# Shaping a minibinder for the ribonuclease P protein

Our starting design is a 70-residue minibinder with three helices. Its first loop runs along a strand of the target, the ribonuclease P protein component from Alphaproteobacteria, and its third helix lies across the neighbouring surface. Every structure and binding effect here is computed rather than measured.

Target: MKLPTIKKRKDFVLSNKFGYKIFNKNFILQKYNQNEQKEPSLKFGFTATKRIGNAVHRNRAKRRMRALISLFLKENRLLFDHTSSYVLVAKKSLVKASFFDLKTEMKECLNKS

Starting design: DDLEDLLEKLLDTDDGAVDANDEADVANFVGQFLAANGIGSPKILKKFIKLFFKYIDAIIADALDDDDDD

This is the structural model for those sequences.
């Protein structure tokens, strides 16, 4: 199953510049409401900071964030605003964080957004 | 340098979910960090918050440039 993903760099830039941000221990969530776009839809982006390490570590972090989002979409898709895009930016600690901790952080984070 | 080390340490600080768009939540988060490092000035707090968000923007922008290579 493929997640609906952000395809354009412009949308990542908009999310970083104007997105609603929540800082968590293992990731930063950026939520950008696309209401001014013609066809807003739920999309996800995954970014890993260079502080994580080499490409292997950054790709692992992205895979873990994808798995996390897939779980929440399956369990309760109504937690997401279906006219917004969400970008998760991994911190260096995400690579080895327990999945339970990531779930707890995401749940709290989505309740604040 | 010492400023960048503090900004990096703040980024790695675990204080639960912090709403970056809530000025009170941010002030509490950054203020507690600065106090733990011996800094209590309100003017320094406001300046450090601005520097912290600039630091975050730079790190994310660099990460986006790497993603273009994927």
């Amino acid at each position: 199953m493929k997640l609906p993903t952000i395809k354009k760099r412009k949308d990542f830039v908009l999310s970083n510049k104007f997105g609603y941000k929540i800082f968590n221990k293992n990731f930063i969530l950026q939520k950008y409401n696309q209401n001014e776009q013609k066809e807003p839809s739920l999309k996800f982006g995954f970014t890993a900071t260079k502080r994580i390490g080499n490409a292997v570590h950054r790709n692992r972090a992205k895979r873990r964030m994808r798995a996390l989002i897939s779980l929440f979409l399956k369990e309760n898709r109504l937690l997401f605003d279906h006219t917004s895009s969400y970008v998760l930016v991994a911190k260096k600690s995400l690579v080895k964080a327990s999945f339970f901790d990531l779930k707890t952080e995401m749940k709290e984070c989505l309740n604040k957004s | 340098d010492d400023l960048e080390d503090l900004l990096e340490k703040l980024l790695d600080t675990d204080d639960g979910a912090v709403d970056a768009n809530d000025e009170a939540d941010v002030a509490n988060f950054v203020g507690q960090f600065l106090a733990a490092n011996g800094i209590g000035s309100p003017k320094i707090l406001k300046k450090f918050i601005k520097l912290f968000f600039k630091y975050i923007d730079a790190i994310i922008a660099d990460a986006l440039d790497d993603d273009d290579d994927d």

On the binder, Val18 and Ala20 pair with the backbone of target Phe23 and Lys21, while Phe52, Phe53 and Ile56 gather around the Phe23 ring. Substitutions are always in the binder.

## The strand edge and the third helix

We begin with leucine 11 to histidine and alanine 20 to glycine. Leu11's backbone hydrogen-bonds to target Lys91, and Ala20 rests against target Lys21 and Phe23. In this variant, the predicted interaction is greatly weakened, so we keep the starting design. No reliable pose emerges. Glycine may loosen the loop, but we cannot separate the two substitutions.

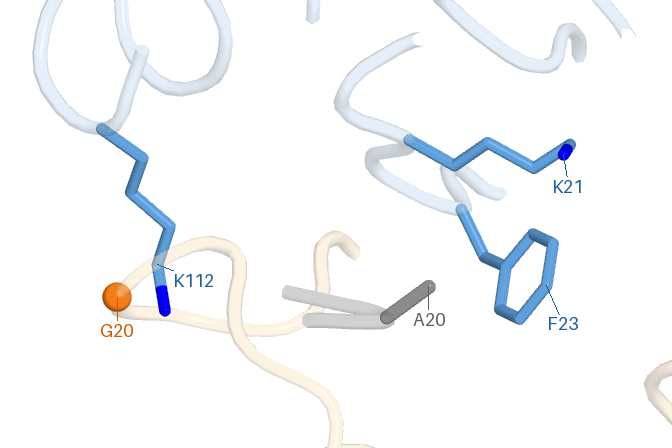
Alanine 20 to glycine, overlaid on the earlier pose, with the old residue gray, the new orange, and target Lys21, Phe23 and Lys112 blue. Dashes in these pictures mark polar contacts in a single prediction; only those that persist from model to model count as bonds in the text.

Next comes leucine 64 to isoleucine, where the leucine touches target Arg9 and Phe12. This likely makes a tighter binder, and it becomes the working design. Ile64 keeps both partners and adds target Val13, while binder Asp57 gains hydrogen bonding to target Asn16. Branching nearer the backbone seems to suit this patch.

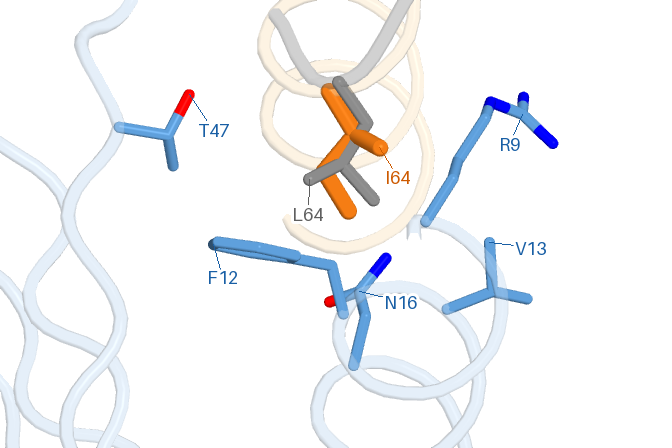
Leucine 64 to isoleucine, with target Arg9, Phe12 and Val13.

Now take valine 18 to isoleucine with isoleucine 59 to glutamate. The old residues lean on target Phe23 and Thr49, respectively. The interface is expected to become weaker, and neither is kept. Ile18 preserves the strand pairing, but Glu59 only grazes target Thr49, Lys50 and Arg51. Poorer seating of the third helix may contribute.

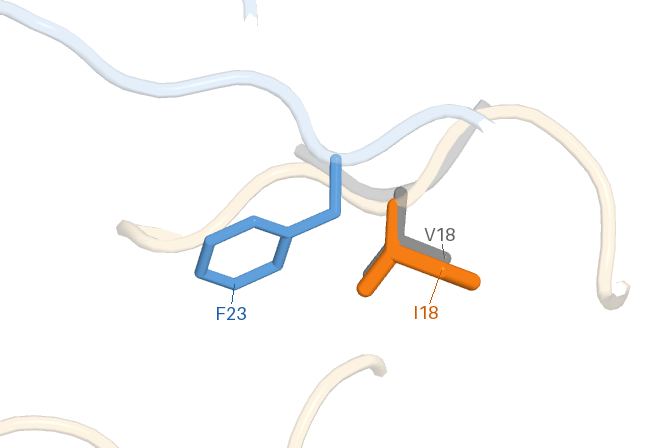
Valine 18 to isoleucine, beside target Phe23.

What about alanine 17 to serine with aspartate 66 to alanine? Ala17 touches target Glu108 and Lys112, while Asp66 touches target Lys50 and forms a salt bridge with Arg58. The modelled interaction is strengthened, and both join the working design. Ser17 adds hydrogen bonds to target Asn24 and Glu108. Ala66 stays against Lys50, and binder Asp70 takes over the Arg58 bridge. A small polar residue plausibly suits position 17, though either substitution could be responsible.

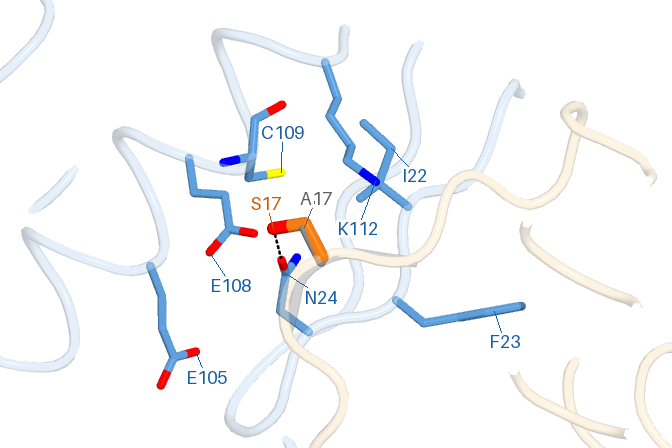
Alanine 17 to serine, with target Asn24, Glu108 and Lys112.

## Around target Arg51 and Phe23

We turn to aspartate 12 to glutamate with isoleucine 59 to glutamate. Here Asp12 just brushes target Lys91, and Ile59 rests on target Thr49. The pair likely makes a much looser binder and is dropped. Glu12 finds no lasting partner. Glu59 bridges to target Arg51, but binder Glu8 loses that same bridge, suggesting that the acids compete.

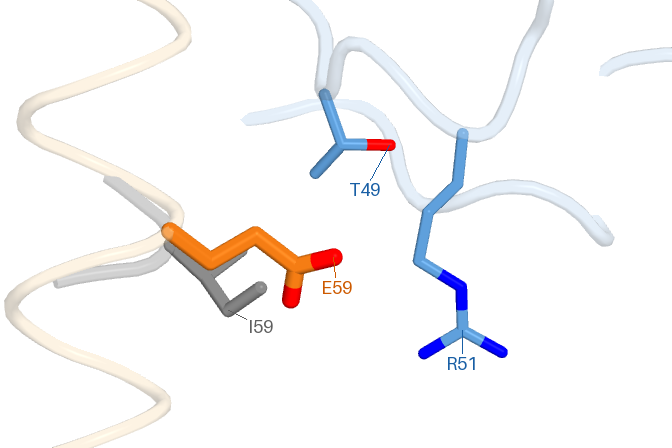
Isoleucine 59 to glutamate, with target Thr49 and Arg51.

Consider alanine 20 to valine alone, where the alanine pairs with the backbone of target Lys21 and touches Phe23. The interface is predicted to become far weaker, so alanine stays. Val20 touches both residues but loses the backbone bond in this model, and binder Ser17 lets go of target Asn24. The loop may have trouble accommodating the extra bulk.

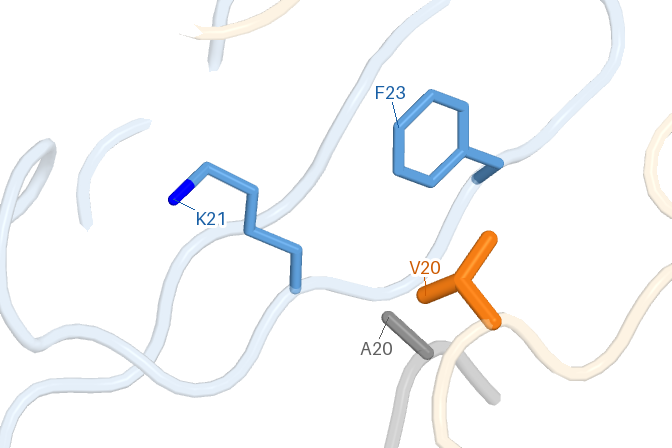
Alanine 20 to valine, with target Lys21 and Phe23.

Aspartate 62 to tryptophan replaces a residue lying against target Lys50. The computed interaction is greatly weakened, and we keep aspartate. Without a trustworthy pose, we can only guess that a large ring fits poorly where a small acid sat beside a lysine.

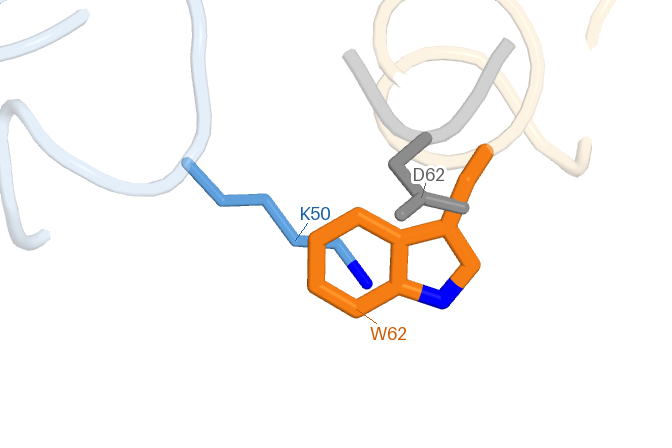
Aspartate 62 to tryptophan, overlaid on the earlier pose beside target Lys50.

Now we combine isoleucine 59 to histidine and aspartate 62 to glutamine, at the contacts with target Thr49 and Lys50. This likely gives a far looser binder, so the working design stands. His59 lies against target Arg51 instead, and Gln62 remains on Lys50. Losing a negative charge near these basic residues could matter, as could losing the Thr49 contact.

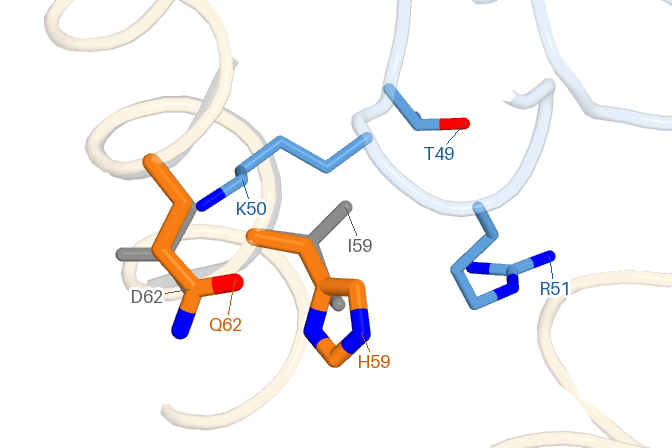
Isoleucine 59 to histidine and aspartate 62 to glutamine, with target Thr49, Lys50 and Arg51.

## The binder's loop and its flanking helices

Aspartate 25 to glycine changes a residue that forms a salt bridge with target Lys112. The interface is expected to become neither stronger nor weaker, and aspartate is retained. Gly25 makes no persistent contact, so that bridge appears dispensable.

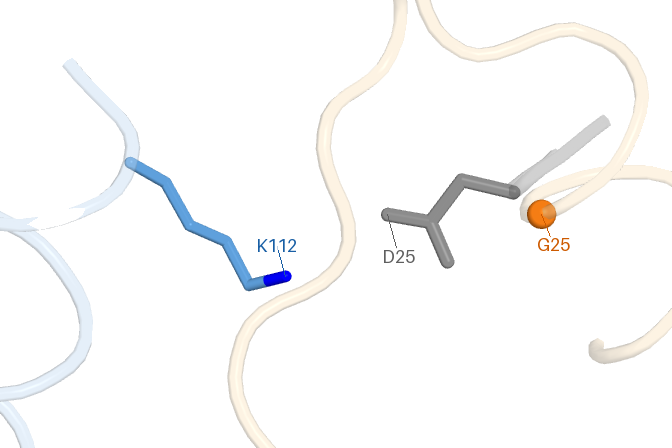
Aspartate 25 to glycine, near target Lys112.

Next are leucine 11 to serine and valine 18 to isoleucine. Leu11 touches target Lys91 and Val18 touches target Phe23, each also bonding through its backbone. The predicted interaction is strengthened, and we carry both forward. The backbone bonds survive, though Ser11 gives up the packing against Lys91 and binder Ile59 eases off target Thr49. These contacts don't explain the gain. Ile18 also appeared in a design predicted to be weaker, so its own contribution is unclear.

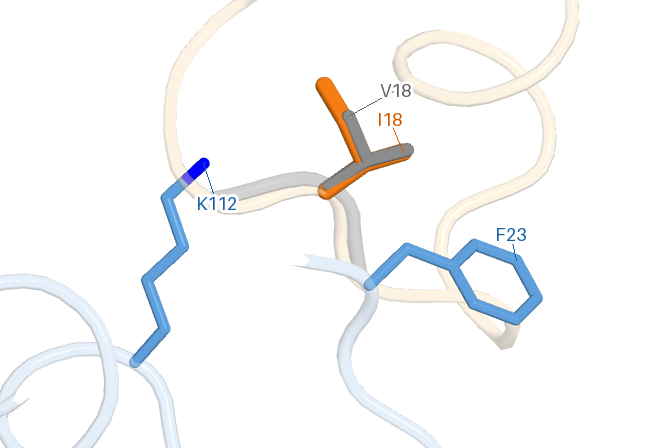
Valine 18 to isoleucine, with target Phe23 and Lys112.

Take aspartate 12 to glutamate with aspartate 19 to valine. Asp12 now bridges to target Arg51, and Asp19 hydrogen-bonds to target Tyr20. The result is likely a much looser binder, which we set aside. Glu12 scarcely reaches Arg51, binder Glu8 loses it, and Val19 leaves Tyr20 for target Lys25. Disruption at either polar site could account for this.

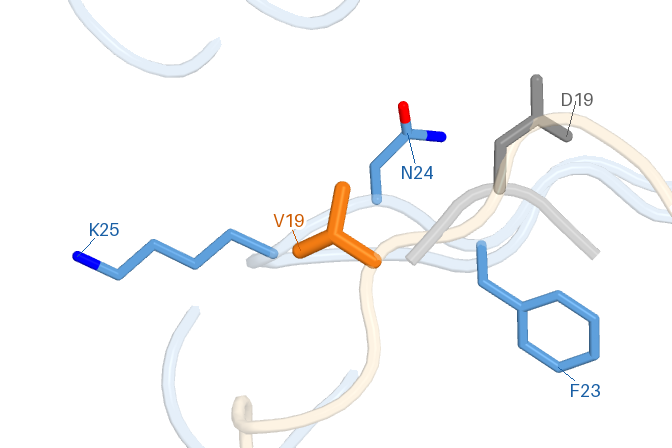
Aspartate 19 to valine, with the old binder overlaid on the new pose near target Phe23, Asn24 and Lys25.

Then we have alanine 20 to valine with isoleucine 59 to glutamate. Ala20 sits against target Lys21 and Phe23, while Ile59 only skims target Thr49. The modelled interface becomes weaker, and neither is kept. This time Val20 holds its backbone bond, but binder Phe53 comes off Phe23. Glu59 bridges to target Arg51 as binder Asp12 loses its bridge. Crowding and competition are again plausible.

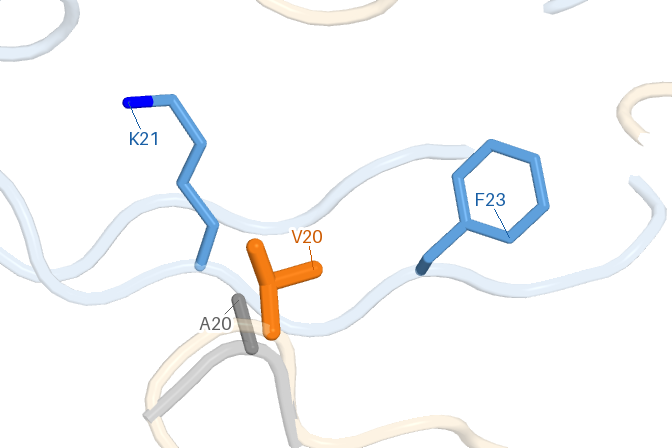
Alanine 20 to valine, beside target Lys21 and Phe23.

## From target Arg9 to the strand edge

Aspartate 65 to tryptophan and aspartate 68 to glutamine both replace salt-bridge partners of target Arg9. In this variant, the predicted interaction is greatly weakened, so the acids stay. Both new residues touch Arg9, but the binder shifts, and its first helix loses contacts with target Arg51 and Lys91. Charge pairing at Arg9 probably helps hold the whole pose.

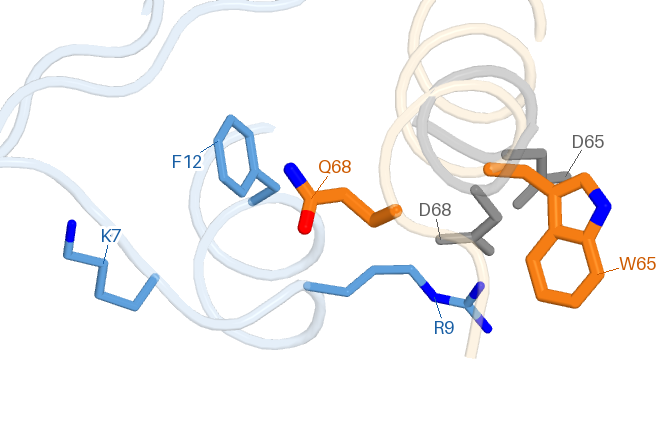
Aspartate 65 to tryptophan and aspartate 68 to glutamine, with target Lys7, Arg9 and Phe12.

Now pair aspartate 57 to threonine with aspartate 68 to glutamine. These acids bridge to target Lys21 and Arg9, respectively. The binder likely becomes far looser, and we discard the pair. Thr57 keeps a backbone bond to target Asn16, but Gln68 hardly meets Arg9. Neutral side chains cannot replace the salt bridges, which may explain the loss.

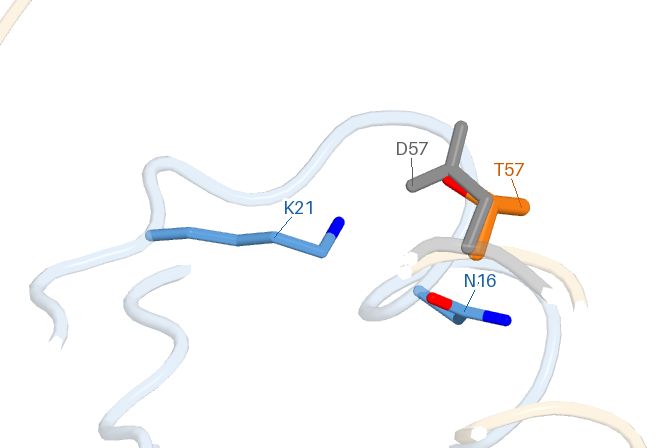
Aspartate 57 to threonine, with target Asn16 and Lys21.

What about serine 11 to leucine with phenylalanine 52 to isoleucine? Ser11 bonds to target Lys91, and Phe52 lies against target Phe23. The interface is expected to become much weaker, so the working design is unchanged. Leu11 merely brushes target Arg51, and Ile52 has no stable partner. Lost aromatic packing is a reasonable suspect, though the returning leucine may contribute.

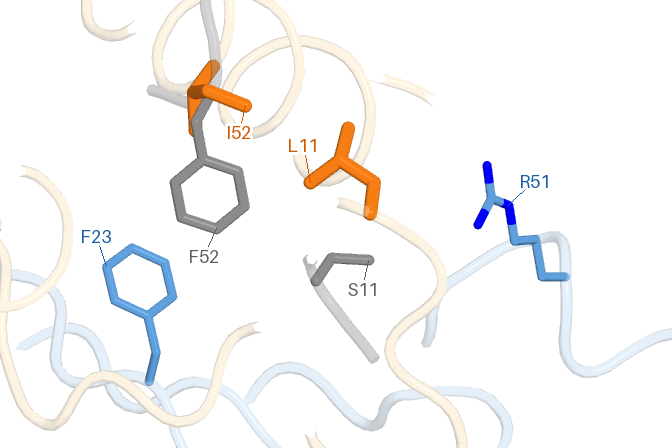
Serine 11 to leucine and phenylalanine 52 to isoleucine, with target Phe23 and Arg51.

Consider aspartate 19 to asparagine with aspartate 62 to glutamate, at the contacts with target Tyr20 and Lys50. The computed interaction is greatly weakened, and neither is adopted. Both new residues keep those contacts, so there is no obvious local explanation. Elsewhere, binder Asp12 loses its bridge to target Arg51 and binder Ser17 leaves target Glu108, hinting at an indirect effect.

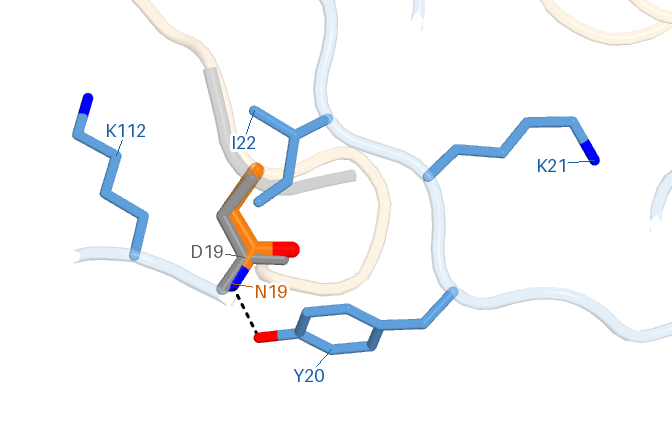
Aspartate 19 to asparagine, with target Tyr20, Lys21, Ile22 and Lys112.

## The whole interface

The best design carries Ser11, Ser17, Ile18, Ile64 and Ala66. Its interface is modelled with confidence, and it is predicted to bind far better than the start.

Final design: DDLEDLLEKLSDTDDGSIDANDEADVANFVGQFLAANGIGSPKILKKFIKLFFKYIDAIIADAIDADDDD

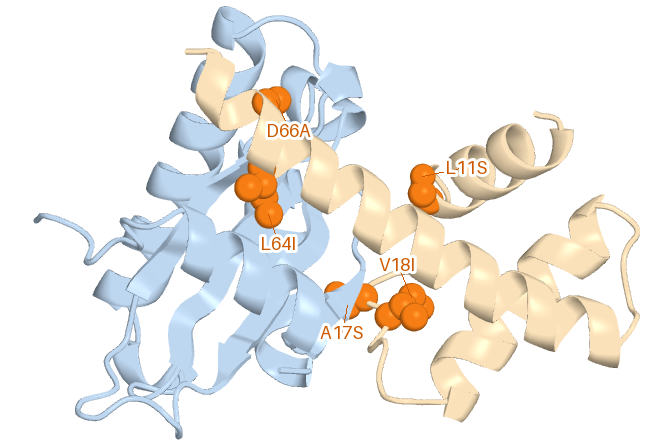
The final complex, with the target pale blue, the binder pale orange, and side chains that differ from the start as orange spheres.

So what does this target want? The predictions favor a binder loop that pairs with target Lys21 and Phe23, with small, polar serine at 17, a branched hydrophobic residue at 18, aspartate at 19 and alanine at 20. They favor aromatic residues at binder positions 52 and 53 around Phe23, and isoleucine at 64 against target Phe12 and Val13. Small residues at 11 and 66 accompany the gains, though neither was tested alone.

Around that core, they favor well-placed acids: binder Glu8 and Asp12 facing target Arg51, Asp57 facing Lys21, Asp62 beside Lys50, and Asp65 and Asp68 facing Arg9. They argue against valine at 20 and tryptophan at 62. With less certainty, because the substitutions came in pairs, they also discourage glycine at 20, glutamate or histidine at 59, lengthening the acids at 12 and 62, and neutralizing those that face target Arg9 and Lys21.